# Substitutions in a nanobody against a sigma-70 region 4 domain protein

A phenylalanine in a loop near the target's N-terminus marked this site, resting against the nanobody's framework beside a largely helical surface rich in acidic residues. The target was an RNA polymerase sigma-70 region 4 domain-containing protein from Nitrospirota.

Target sequence: MAEKWYDDLPDDAFLTETDKAYEKAVSTIRDGLNKGLDFDSACAAIEAKNEEMRRHIIDDMLKVLIAEEHFTKNVTLAELAEKLKVSADRLESAKAEMLEDVKNSSIKAFYKSLKPGNA

Starting nanobody: EVQLVESGGGLVQPGGSLRLSCAASGFIISEYEMSWVRQAPGKGLEWVSYIYGFSGYINYADSVKGRFTISRDNSKNTLYLQMNSLRAEDTASYYCARRDITRGGPIVWGQGTLVTVSS

Backbone model:
Amino acid sequence: MAEKWYDDLPDDAFLTETDKAYEKAVSTIRDGLNKGLDFDSACAAIEAKNEEMRRHIIDDMLKVLIAEEHFTKNVTLAELAEKLKVSADRLESAKAEMLEDVKNSSIKAFYKSLKPGNA
Amino acid sequence: EVQLVESGGGLVQPGGSLRLSCAASGFIISEYEMSWVRQAPGKGLEWVSYIYGFSGYINYADSVKGRFTISRDNSKNTLYLQMNSLRAEDTASYYCARRDITRGGPIVWGQGTLVTVSS
């Protein structure tokens, strides 16, 4: 089979300035969390070009953490709230938005339906 | 396995419309930046639009603002590009792409779908 033309492109071939800002902000949050900062403290260090972008990045990171920890690794929302030092209500609201977005009774079941090899 | 499959390209007259689809499998599109990128014949690649993350933050290249609309249906794991008021300069192969901004993984590309705008 022939290789695709894009196989030789560097990983950053189409990073827009907005993409670079998002990627930097996400890296900042992950680094802060790895150093033991709570979620709000980790987010305080990010740079965003405006408050709308900042809010979107923070909202996205919270939901990514729910997907990674709660849905994929079975960490409870109570445990995650304690780890991140955020309210359980904030995590429950974010989870409800994720479920509404996919219109599915369980976002974990939706994740399983998309992955090959799941027994 | 991760796959992106574009469809909906074709021949259209100037001023016409087309809707491109990108069916994703092996991952959940709301976790990633999903983008449309195009390559006109004999030209370099041009970023067109993206929709990112659970928040659905959207941006467009100036050349397509007001004419193109990116969207997704997360329950179908499918990305769309509605193209209106098409012009000859929109002629290109259109690719959907996934970028993992939050984890830094490699870009995943579709095979592309050809859009030709000609009278």
């Amino acid at each position: 089979m022939a290789e695709k033309w894009y196989d030789d492109l560097p990983d950053d071939a189409f990073l827009t300035e907005t993409d670079k800002a998002y990627e930097k902000a996400v890296s900042t949050i992950r680094d802060g969390l790895n150093k033991g900062l709570d979620f709000d403290s980790a987010c305080a260090a990010i740079e965003a070009k405006n408050e709308e972008m900042r809010r979107h990045i923070i909202d996205d990171m919270l939901k990514v953490l729910i997907a990674e920890e709660h849905f994929t690794k079975n960490v409870t929302l109570a445990e995650l709230a304690e780890k991140l030092k955020v309210s359980a209500d904030r995590l429950e609201s974010a989870k409800a938005e994720m479920l509404e977005d996919v219109k599915n009774s369980s976002i974990k079941a939706f994740y399983k339906s998309l992955k090959p090899g799941n027994a | 396995e991760v796959q992106l499959v574009e469809s909906g390209g074709g021949l259209v007259q100037p001023g016409g419309s087309l809707r491109l689809s990108c069916a994703a499998s092996g991952f959940i599109i709301s976790e990633y930046e999903m983008s449309w990128v195009r390559q006109a014949p004999g030209k370099g690649l041009e970023w067109v639009s993206y929709i990112y993350g659970f928040s659905g933050y959207i941006n467009y290249a100036d050349s397509v603002k007001g004419r193109f609309t990116i969207s997704r249906d997360n329950s179908k794991n499918t990305l769309y590009l509605q193209m209106n008021s098409l012009r000859a300069e929109d002629t290109a192969s259109y690719y959907c792409a996934r970028r993992d901004i939050t984890r830094g993984g490699p870009i995943v590309w579709g095979q592309g779908t050809l859009v030709t705008v000609s009278s």

All structures and changes in binding were predicted; none was measured. Numbering ran sequentially along each chain, without an antibody scheme. Every substitution was made in the binder, on the current lead, meaning the best design so far.

## 1. p.Ile28Leu + p.Arg99Thr

Ile28 in CDR1 lay against target Phe110 and Tyr111, while Arg99 in CDR3 touched target Leu15 and formed a salt bridge with Asp19. The mutant was predicted to be severely damaging. It could not be placed reliably, so its contacts were unknown. Threonine's lack of reach and charge may have mattered, as may leucine's different branching.

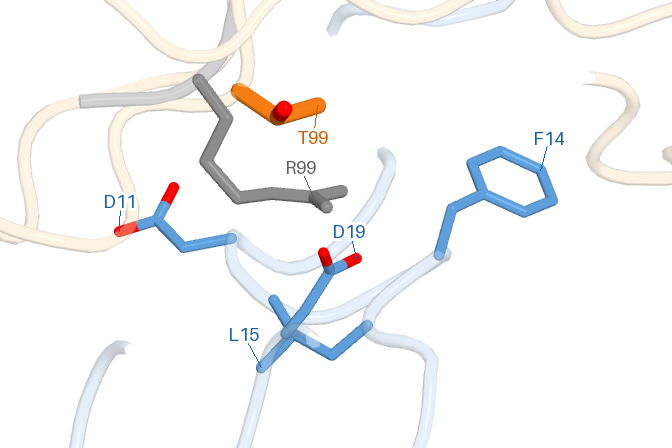
p.Arg99Thr overlaid on the earlier pose, with the old side chain gray, the new one orange, and target Asp11, Phe14, Leu15 and Asp19 blue. Only one of the repeated predictions is pictured each time, with dashes for its possible hydrogen bonds; a bond that most other predictions lack is treated as absent in the text.

## 2. p.Glu31Met + p.Tyr57Gln

Glu31 in CDR1 leaned on target Tyr111 and hydrogen-bonded to it; Tyr57 in CDR2 rested on target His56. The modelled interface deteriorated sharply, leaving no dependable pose. Losing the aromatic ring beside the histidine was a possible cause, inseparable here from the methionine's effect.

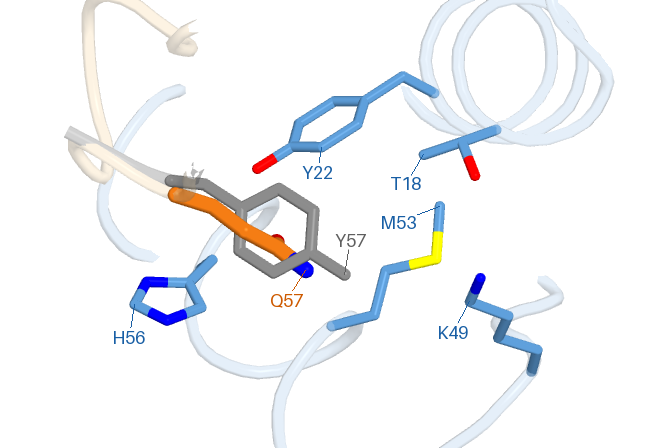
p.Tyr57Gln overlaid on the earlier pose, near target Met53 and His56.

## 3. p.Tyr52Gln + p.Ile107His

Tyr52 in CDR2 met target Tyr22, and the binder's Ile107 in CDR3 grazed target Asp11. The modelled interaction got weaker, and the binding geometry became uncertain. Flexible, polar glutamine may have replaced the ring-to-ring packing poorly, although the histidine could also have contributed.

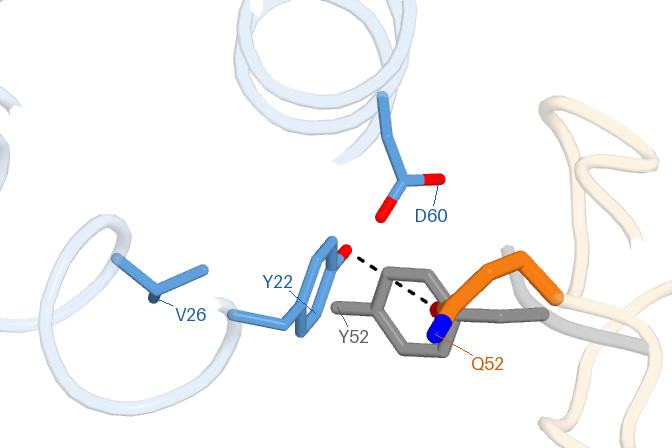
p.Tyr52Gln with target Tyr22, Val26 and Asp60.

## 4. p.Ser55Lys + p.Arg103Lys

Ser55 in CDR2 sat against target His56 and hydrogen-bonded to Asp60 through both backbone and side chain. Arg103 in CDR3 formed a salt bridge with target Glu68. Predicted binding fell steeply, and no trustworthy pose emerged. Since position 103 kept its charge, crowding by a long lysine at the closely fitted position 55 seemed the likelier cause.

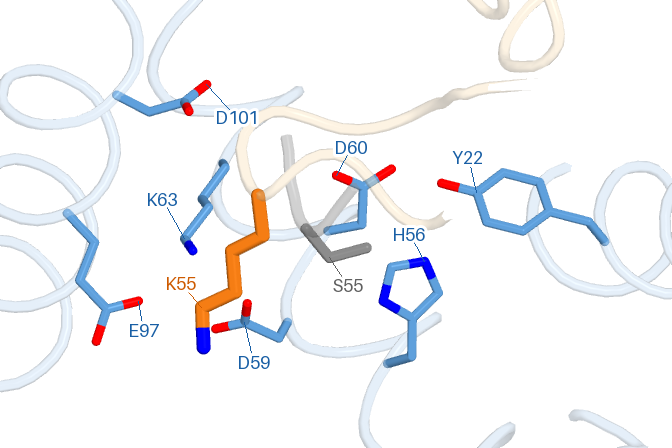
p.Ser55Lys with target His56, Asp59, Asp60 and Lys63.

## 5. p.Ile28Met + p.Ile101Gly

Ile28 contacted target Phe110 and Tyr111, and Ile101 in CDR3 lay along target Tyr22 and Glu23. This pair was predicted to be damaging. Its contacts could not be assigned, but both substitutions removed a branched hydrophobic side chain, and glycine may also have loosened CDR3.

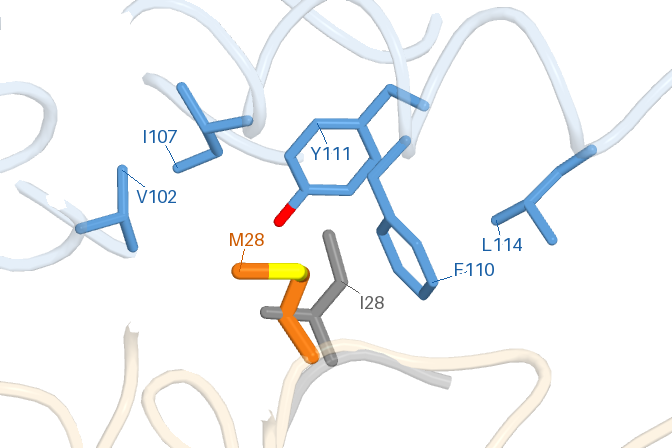
p.Ile28Met with target Val102, Phe110 and Tyr111.

## 6. p.Glu33Arg + p.Ile107Leu

Glu33 in CDR1 held its negative charge close to target Asp19, while binder Ile107 only brushed target Asp11. The modelled interface improved, and this mutant became the current lead.

Arg33 packed against Asp19 and formed a salt bridge with it, and Leu107 lightly touched target Ala13 and Phe14. Binder Arg99 gave up its own bridge to Asp19 and bonded to the backbone of Asp11. Binder Tyr50 gained a hydrogen bond to target Thr18, and Tyr57 reached target Met53. Turning repulsion into attraction was the plausible explanation, though the arginine was not tested alone.

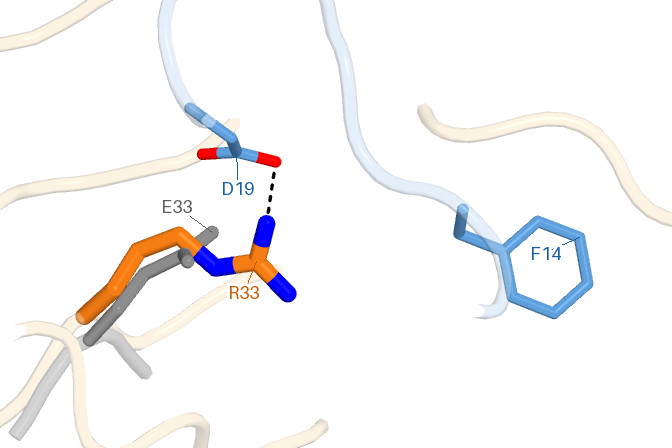
p.Glu33Arg with target Phe14 and Asp19.

## 7. p.Ile28Val + p.Ser55Asp

In the current lead, Ile28 nestled against target Ile107, Phe110 and Tyr111, and Ser55 hydrogen-bonded to target His56 and Asp60. A much weaker modelled interaction followed, without a reliable pose. Aspartate would have brought negative charge beside Asp60, and valine offered less packing surface; either could have been responsible.

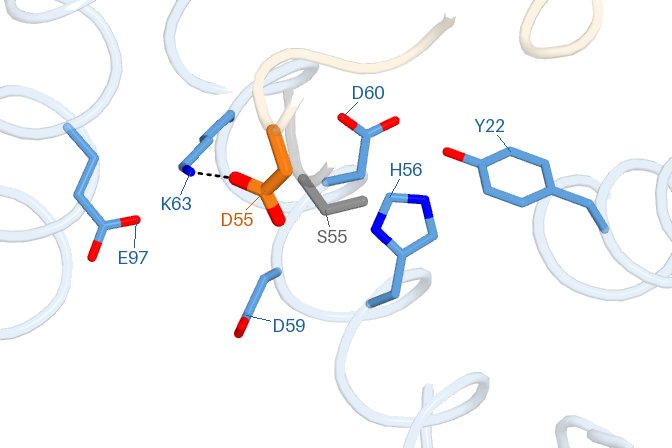
p.Ser55Asp with target His56, Asp59 and Asp60.

## 8. p.Phe27Tyr + p.Tyr57Phe

Phe27 in CDR1 skimmed target Phe110 and Leu114, while Tyr57 spread across target Glu52, Met53 and His56. Adding a hydroxyl to one ring and removing it from the other was predicted to be damaging.

Tyr27 made no persistent contact, and Phe57 kept only His56. Amid other rearrangements, binder Asn74 lost its hydrogen bond to target Asp101. The hydroxyl at 57 may have extended the ring's reach along the helix, but a disturbed CDR1 was also possible.

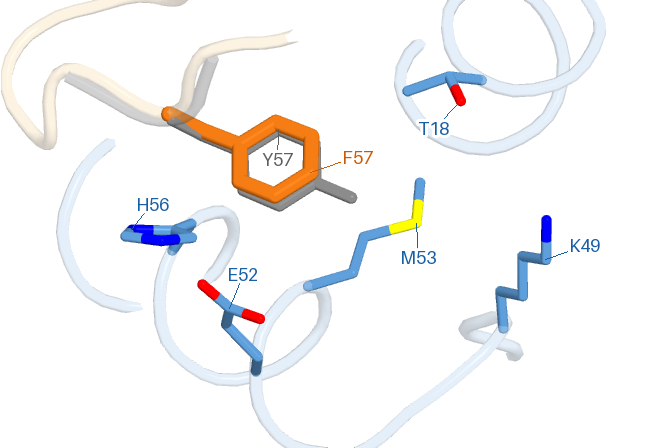
p.Tyr57Phe with target Glu52, Met53 and His56.

## 9. p.Glu31Phe + p.Asp100Ser

Glu31 still packed and hydrogen-bonded with target Tyr111, whereas Asp100 in CDR3 had no stable target partner. The modelled interaction got stronger, and both substitutions were carried forward.

The pose shifted. Phe31 settled among target Val102, Phe110, Ser113 and Leu114, and Ser100 bonded to the backbone of target Ala119. Binder Ile28 left target Ile107 and Tyr111 for Val102 and Ala109, adding a backbone hydrogen bond to Ser113. An aromatic ring probably suited this largely nonpolar helix face, and shedding negative charge may have helped against an acidic target. Neither substitution could be credited alone.

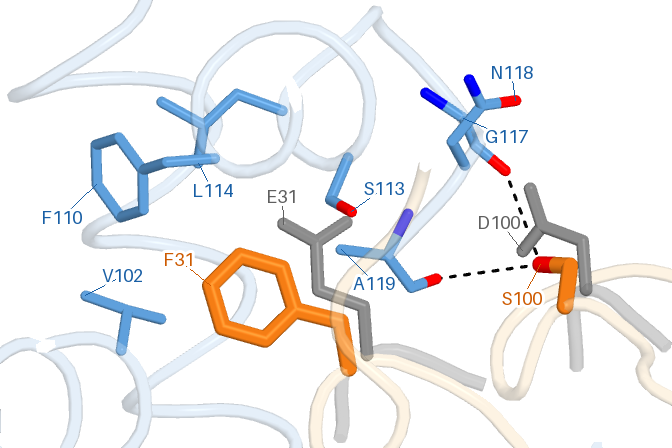
p.Glu31Phe + p.Asp100Ser with target Val102, Phe110, Ser113, Leu114 and Ala119.

## 10. p.Tyr32Leu + p.Thr102Asp

Tyr32 in CDR1 touched target Asn118. Thr102 in CDR3 sat on target Val26 and Val64 and bonded to the backbone of Ala119. The modelled interface deteriorated greatly.

Leu32 had no lasting contact. Asp102 gained a salt bridge with target Arg30, but lost the valine packing and lay near target Glu68. The new ion pair apparently could not offset the lost packing and nearby like charge.

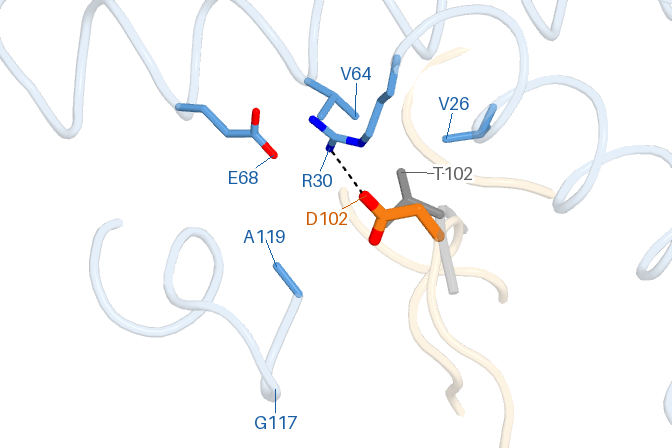
p.Thr102Asp with target Val26, Arg30, Val64 and Glu68.

## 11. p.Ser55Tyr + p.Gly56Ala

Ser55 hydrogen-bonded to target His56 and Asp60, and its CDR2 neighbour Gly56 just reached that histidine. Enlarging both was predicted to be highly damaging, and the complex had no dependable arrangement. Lysine, aspartate and tyrosine at 55 had now all accompanied large losses, suggesting a need for serine's small size and hydroxyl, although each came with another substitution.

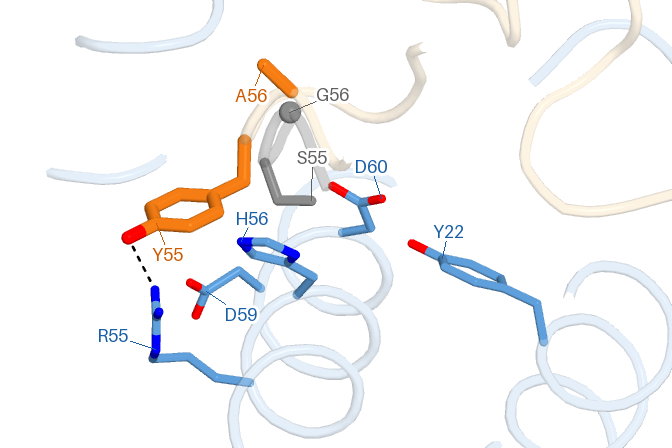
p.Ser55Tyr + p.Gly56Ala with target His56, Asp59 and Asp60.

## 12. p.Phe54Asp

Phe54 in CDR2 packed among target Lys63, Val64 and Met98, with its backbone bonded to Asp60. The modelled interaction became far weaker.

Asp54 kept the backbone bond and formed a salt bridge with Lys63, but lost Val64 and Met98 and sat near target Asp59, Glu97 and Asp101. This single substitution isolated the importance of position 54, probably because it faced a hydrophobic patch with an acidic rim.

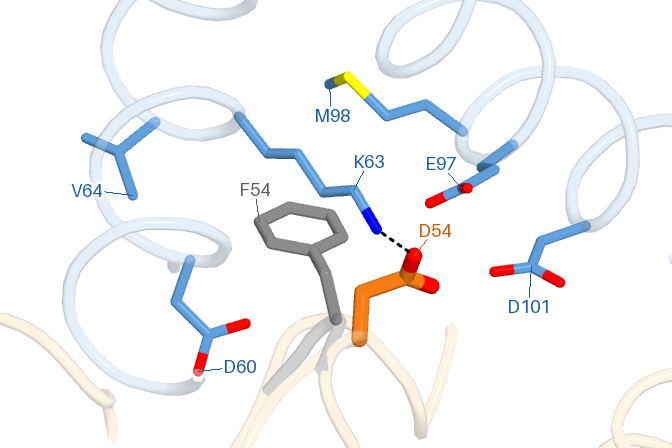
p.Phe54Asp with target Lys63, Val64, Glu97, Met98 and Asp101.

## 13. p.Arg99Tyr + p.Gly105His

Arg99 rested on target Leu15 and bonded to the backbone of Asp11 and Ala13; Gly105, also in CDR3, grazed Asp11. The prediction was of heavy damage to binding.

Tyr99 kept Leu15 but lost the hydrogen bonds. His105 made only glancing contact with target Lys115, Pro116 and Gly117, and binder Arg103 lost its hold on Gly117. Arginine's long, hydrogen-donating side chain likely suited the target loop's carbonyls, though replacing glycine could also have strained CDR3.

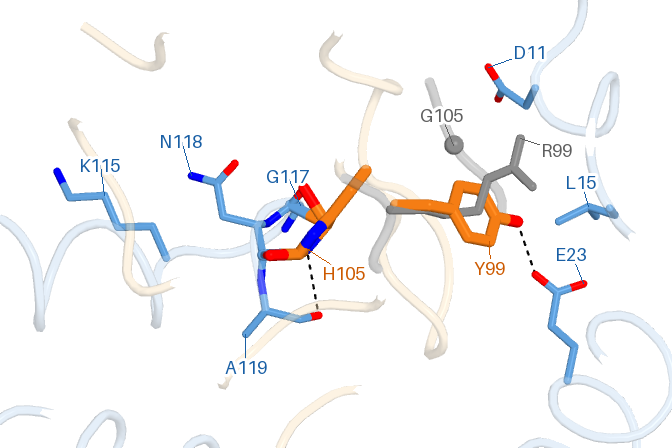
p.Arg99Tyr + p.Gly105His with target Asp11, Leu15, Lys115 and Gly117.

## 14. p.Tyr50Thr

Tyr50 in CDR2 bonded to the backbone of target Phe14 and pressed against Asp19. With this substitution the modelled interface improved, giving a new current lead.

Thr50 had no consistent target contact and nothing was gained elsewhere, so the contacts did not explain the result. Conceivably, the smaller residue eased crowding around Asp19.

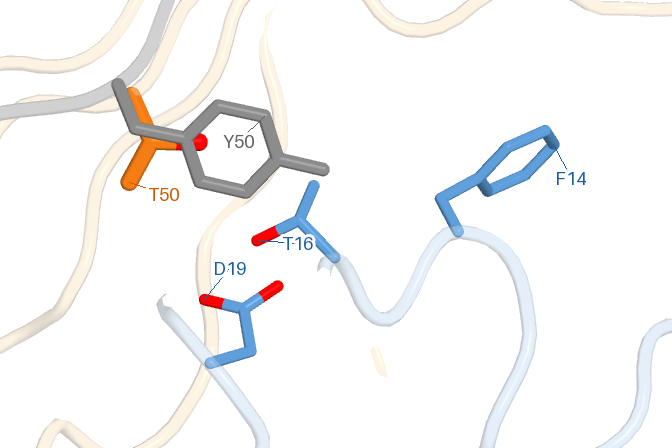
p.Tyr50Thr with target Phe14, Thr16 and Asp19.

## 15. p.Gly26Lys + p.Arg103Ala

Gly26 in CDR1 lay at the fringe of target Ala109 and Lys112. By now, Arg103 only brushed target Glu23, Gly117 and Ala119. The mutant was predicted to be tolerated, with essentially no change, and was not kept.

Lys26 retained the same faint contacts, Ala103 skimmed Glu23, and binder Phe31 picked up target Met98. Both substituted positions appeared peripheral in this pose.

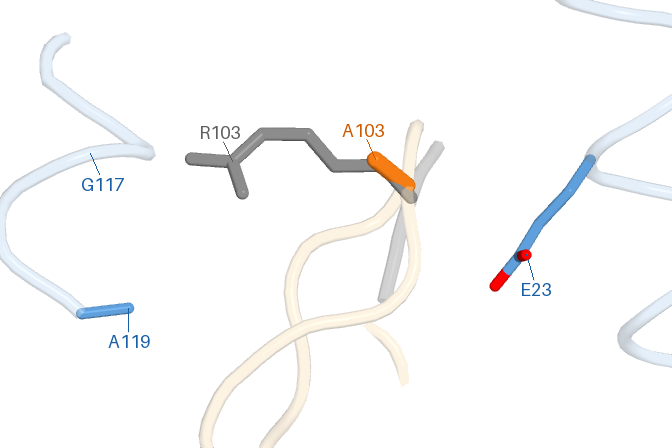
p.Arg103Ala with target Glu23, Gly117 and Ala119.

## 16. p.Arg103Ser + p.Pro106Ser

Arg103 had the same marginal contacts, and Pro106 in CDR3 lightly touched target Asp11. The modelled interaction stayed about level, so the current lead stood.

Ser103 packed against target Glu23, and Ser106 still grazed Asp11. Hydrogen bonds from binder Ser55 to target His56 and from binder Gly104 to Glu23 disappeared, suggesting that they were dispensable or compensated.

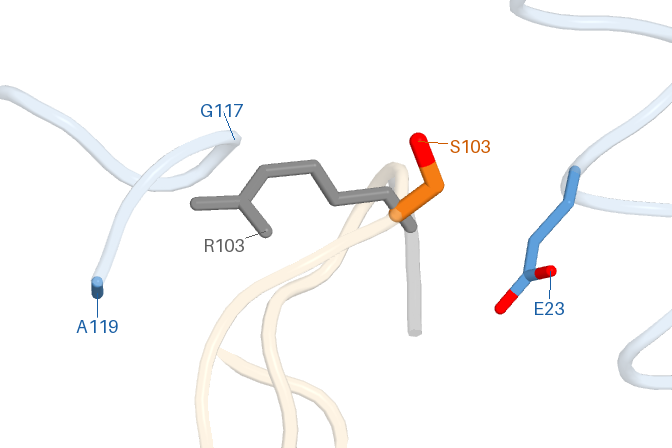
p.Arg103Ser with target Glu23, Gly117 and Ala119.

## 17. p.Ile28Ser + p.Gly56Leu

Ile28 lay among target Val102, Ser105, Ala109 and Phe110, with a backbone hydrogen bond to Ser113. Gly56 scarcely met target His56. The modelled interface deteriorated severely.

Ser28 kept only the backbone bond, and Leu56 found no steady partner. Binder Ser30 lost its bond to target Asp101, and Phe31 lost target Val102. Removing hydrophobic packing probably loosened CDR1, while leucine may have distorted CDR2.

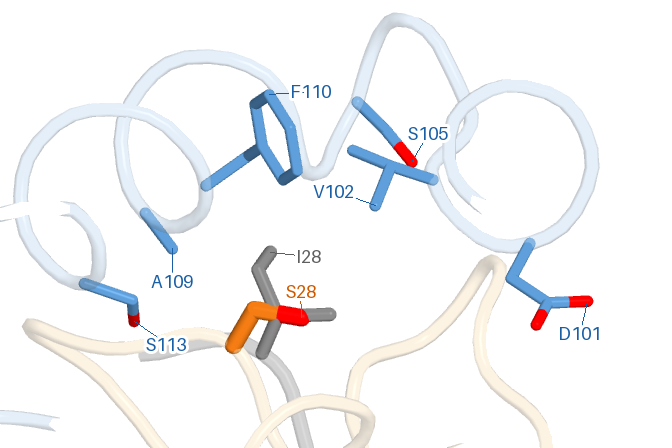
p.Ile28Ser with target Val102, Ser105, Ala109, Phe110 and Ser113.

## The final design and what the target favored

Mutant 14 was the best overall, carrying p.Glu31Phe + p.Glu33Arg + p.Tyr50Thr + p.Asp100Ser + p.Ile107Leu. It was predicted to bind far better than the starting nanobody, with a confidently modelled interface.

Final sequence: EVQLVESGGGLVQPGGSLRLSCAASGFIISFYRMSWVRQAPGKGLEWVSTIYGFSGYINYADSVKGRFTISRDNSKNTLYLQMNSLRAEDTASYYCARRSITRGGPLVWGQGTLVTVSS

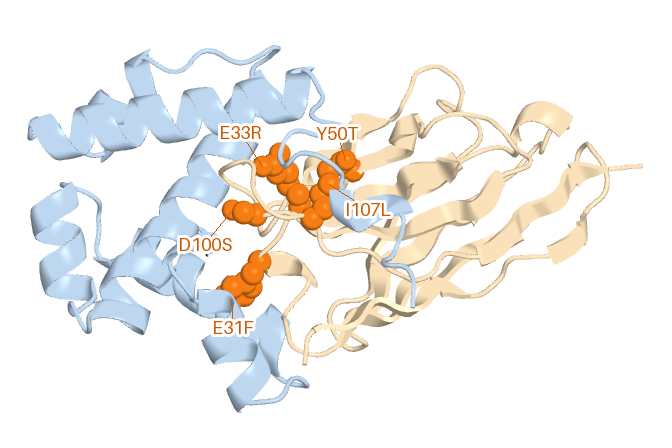
The final complex, with the target pale blue, the binder pale orange and side chains that differ from the start as orange spheres.

The predictions favored hydrophobic side chains on the target's nonpolar patches: binder Ile28 and Phe31 on target Val102 and Phe110, and, most directly supported, binder Phe54 on target Val64 and Met98. Uncharged Ile101 and Thr102 in CDR3 covered target Val64, while binder Tyr52 and Tyr57 supplied rings against target Tyr22 and His56. Framework Val37, Leu45, Tyr95 and Trp109 enclosed target Trp5 and Phe14, but were never varied.

For polar contacts, the models favored binder Arg33 facing target Asp19 and Glu23, binder Arg99 bonding to the target loop's backbone, and a compact Ser55 and Gly56 beside target Asp60. Threonine was preferred to tyrosine at binder position 50, and position 103 accepted small residues in the final pose. Most of these preferences were inferred from paired substitutions.

The predictions argued against acidic residues at binder positions 33, 54, 55 and 102, against bulk at 55 and 56, and against trading hydrophobic packing for a salt bridge with like charges close by.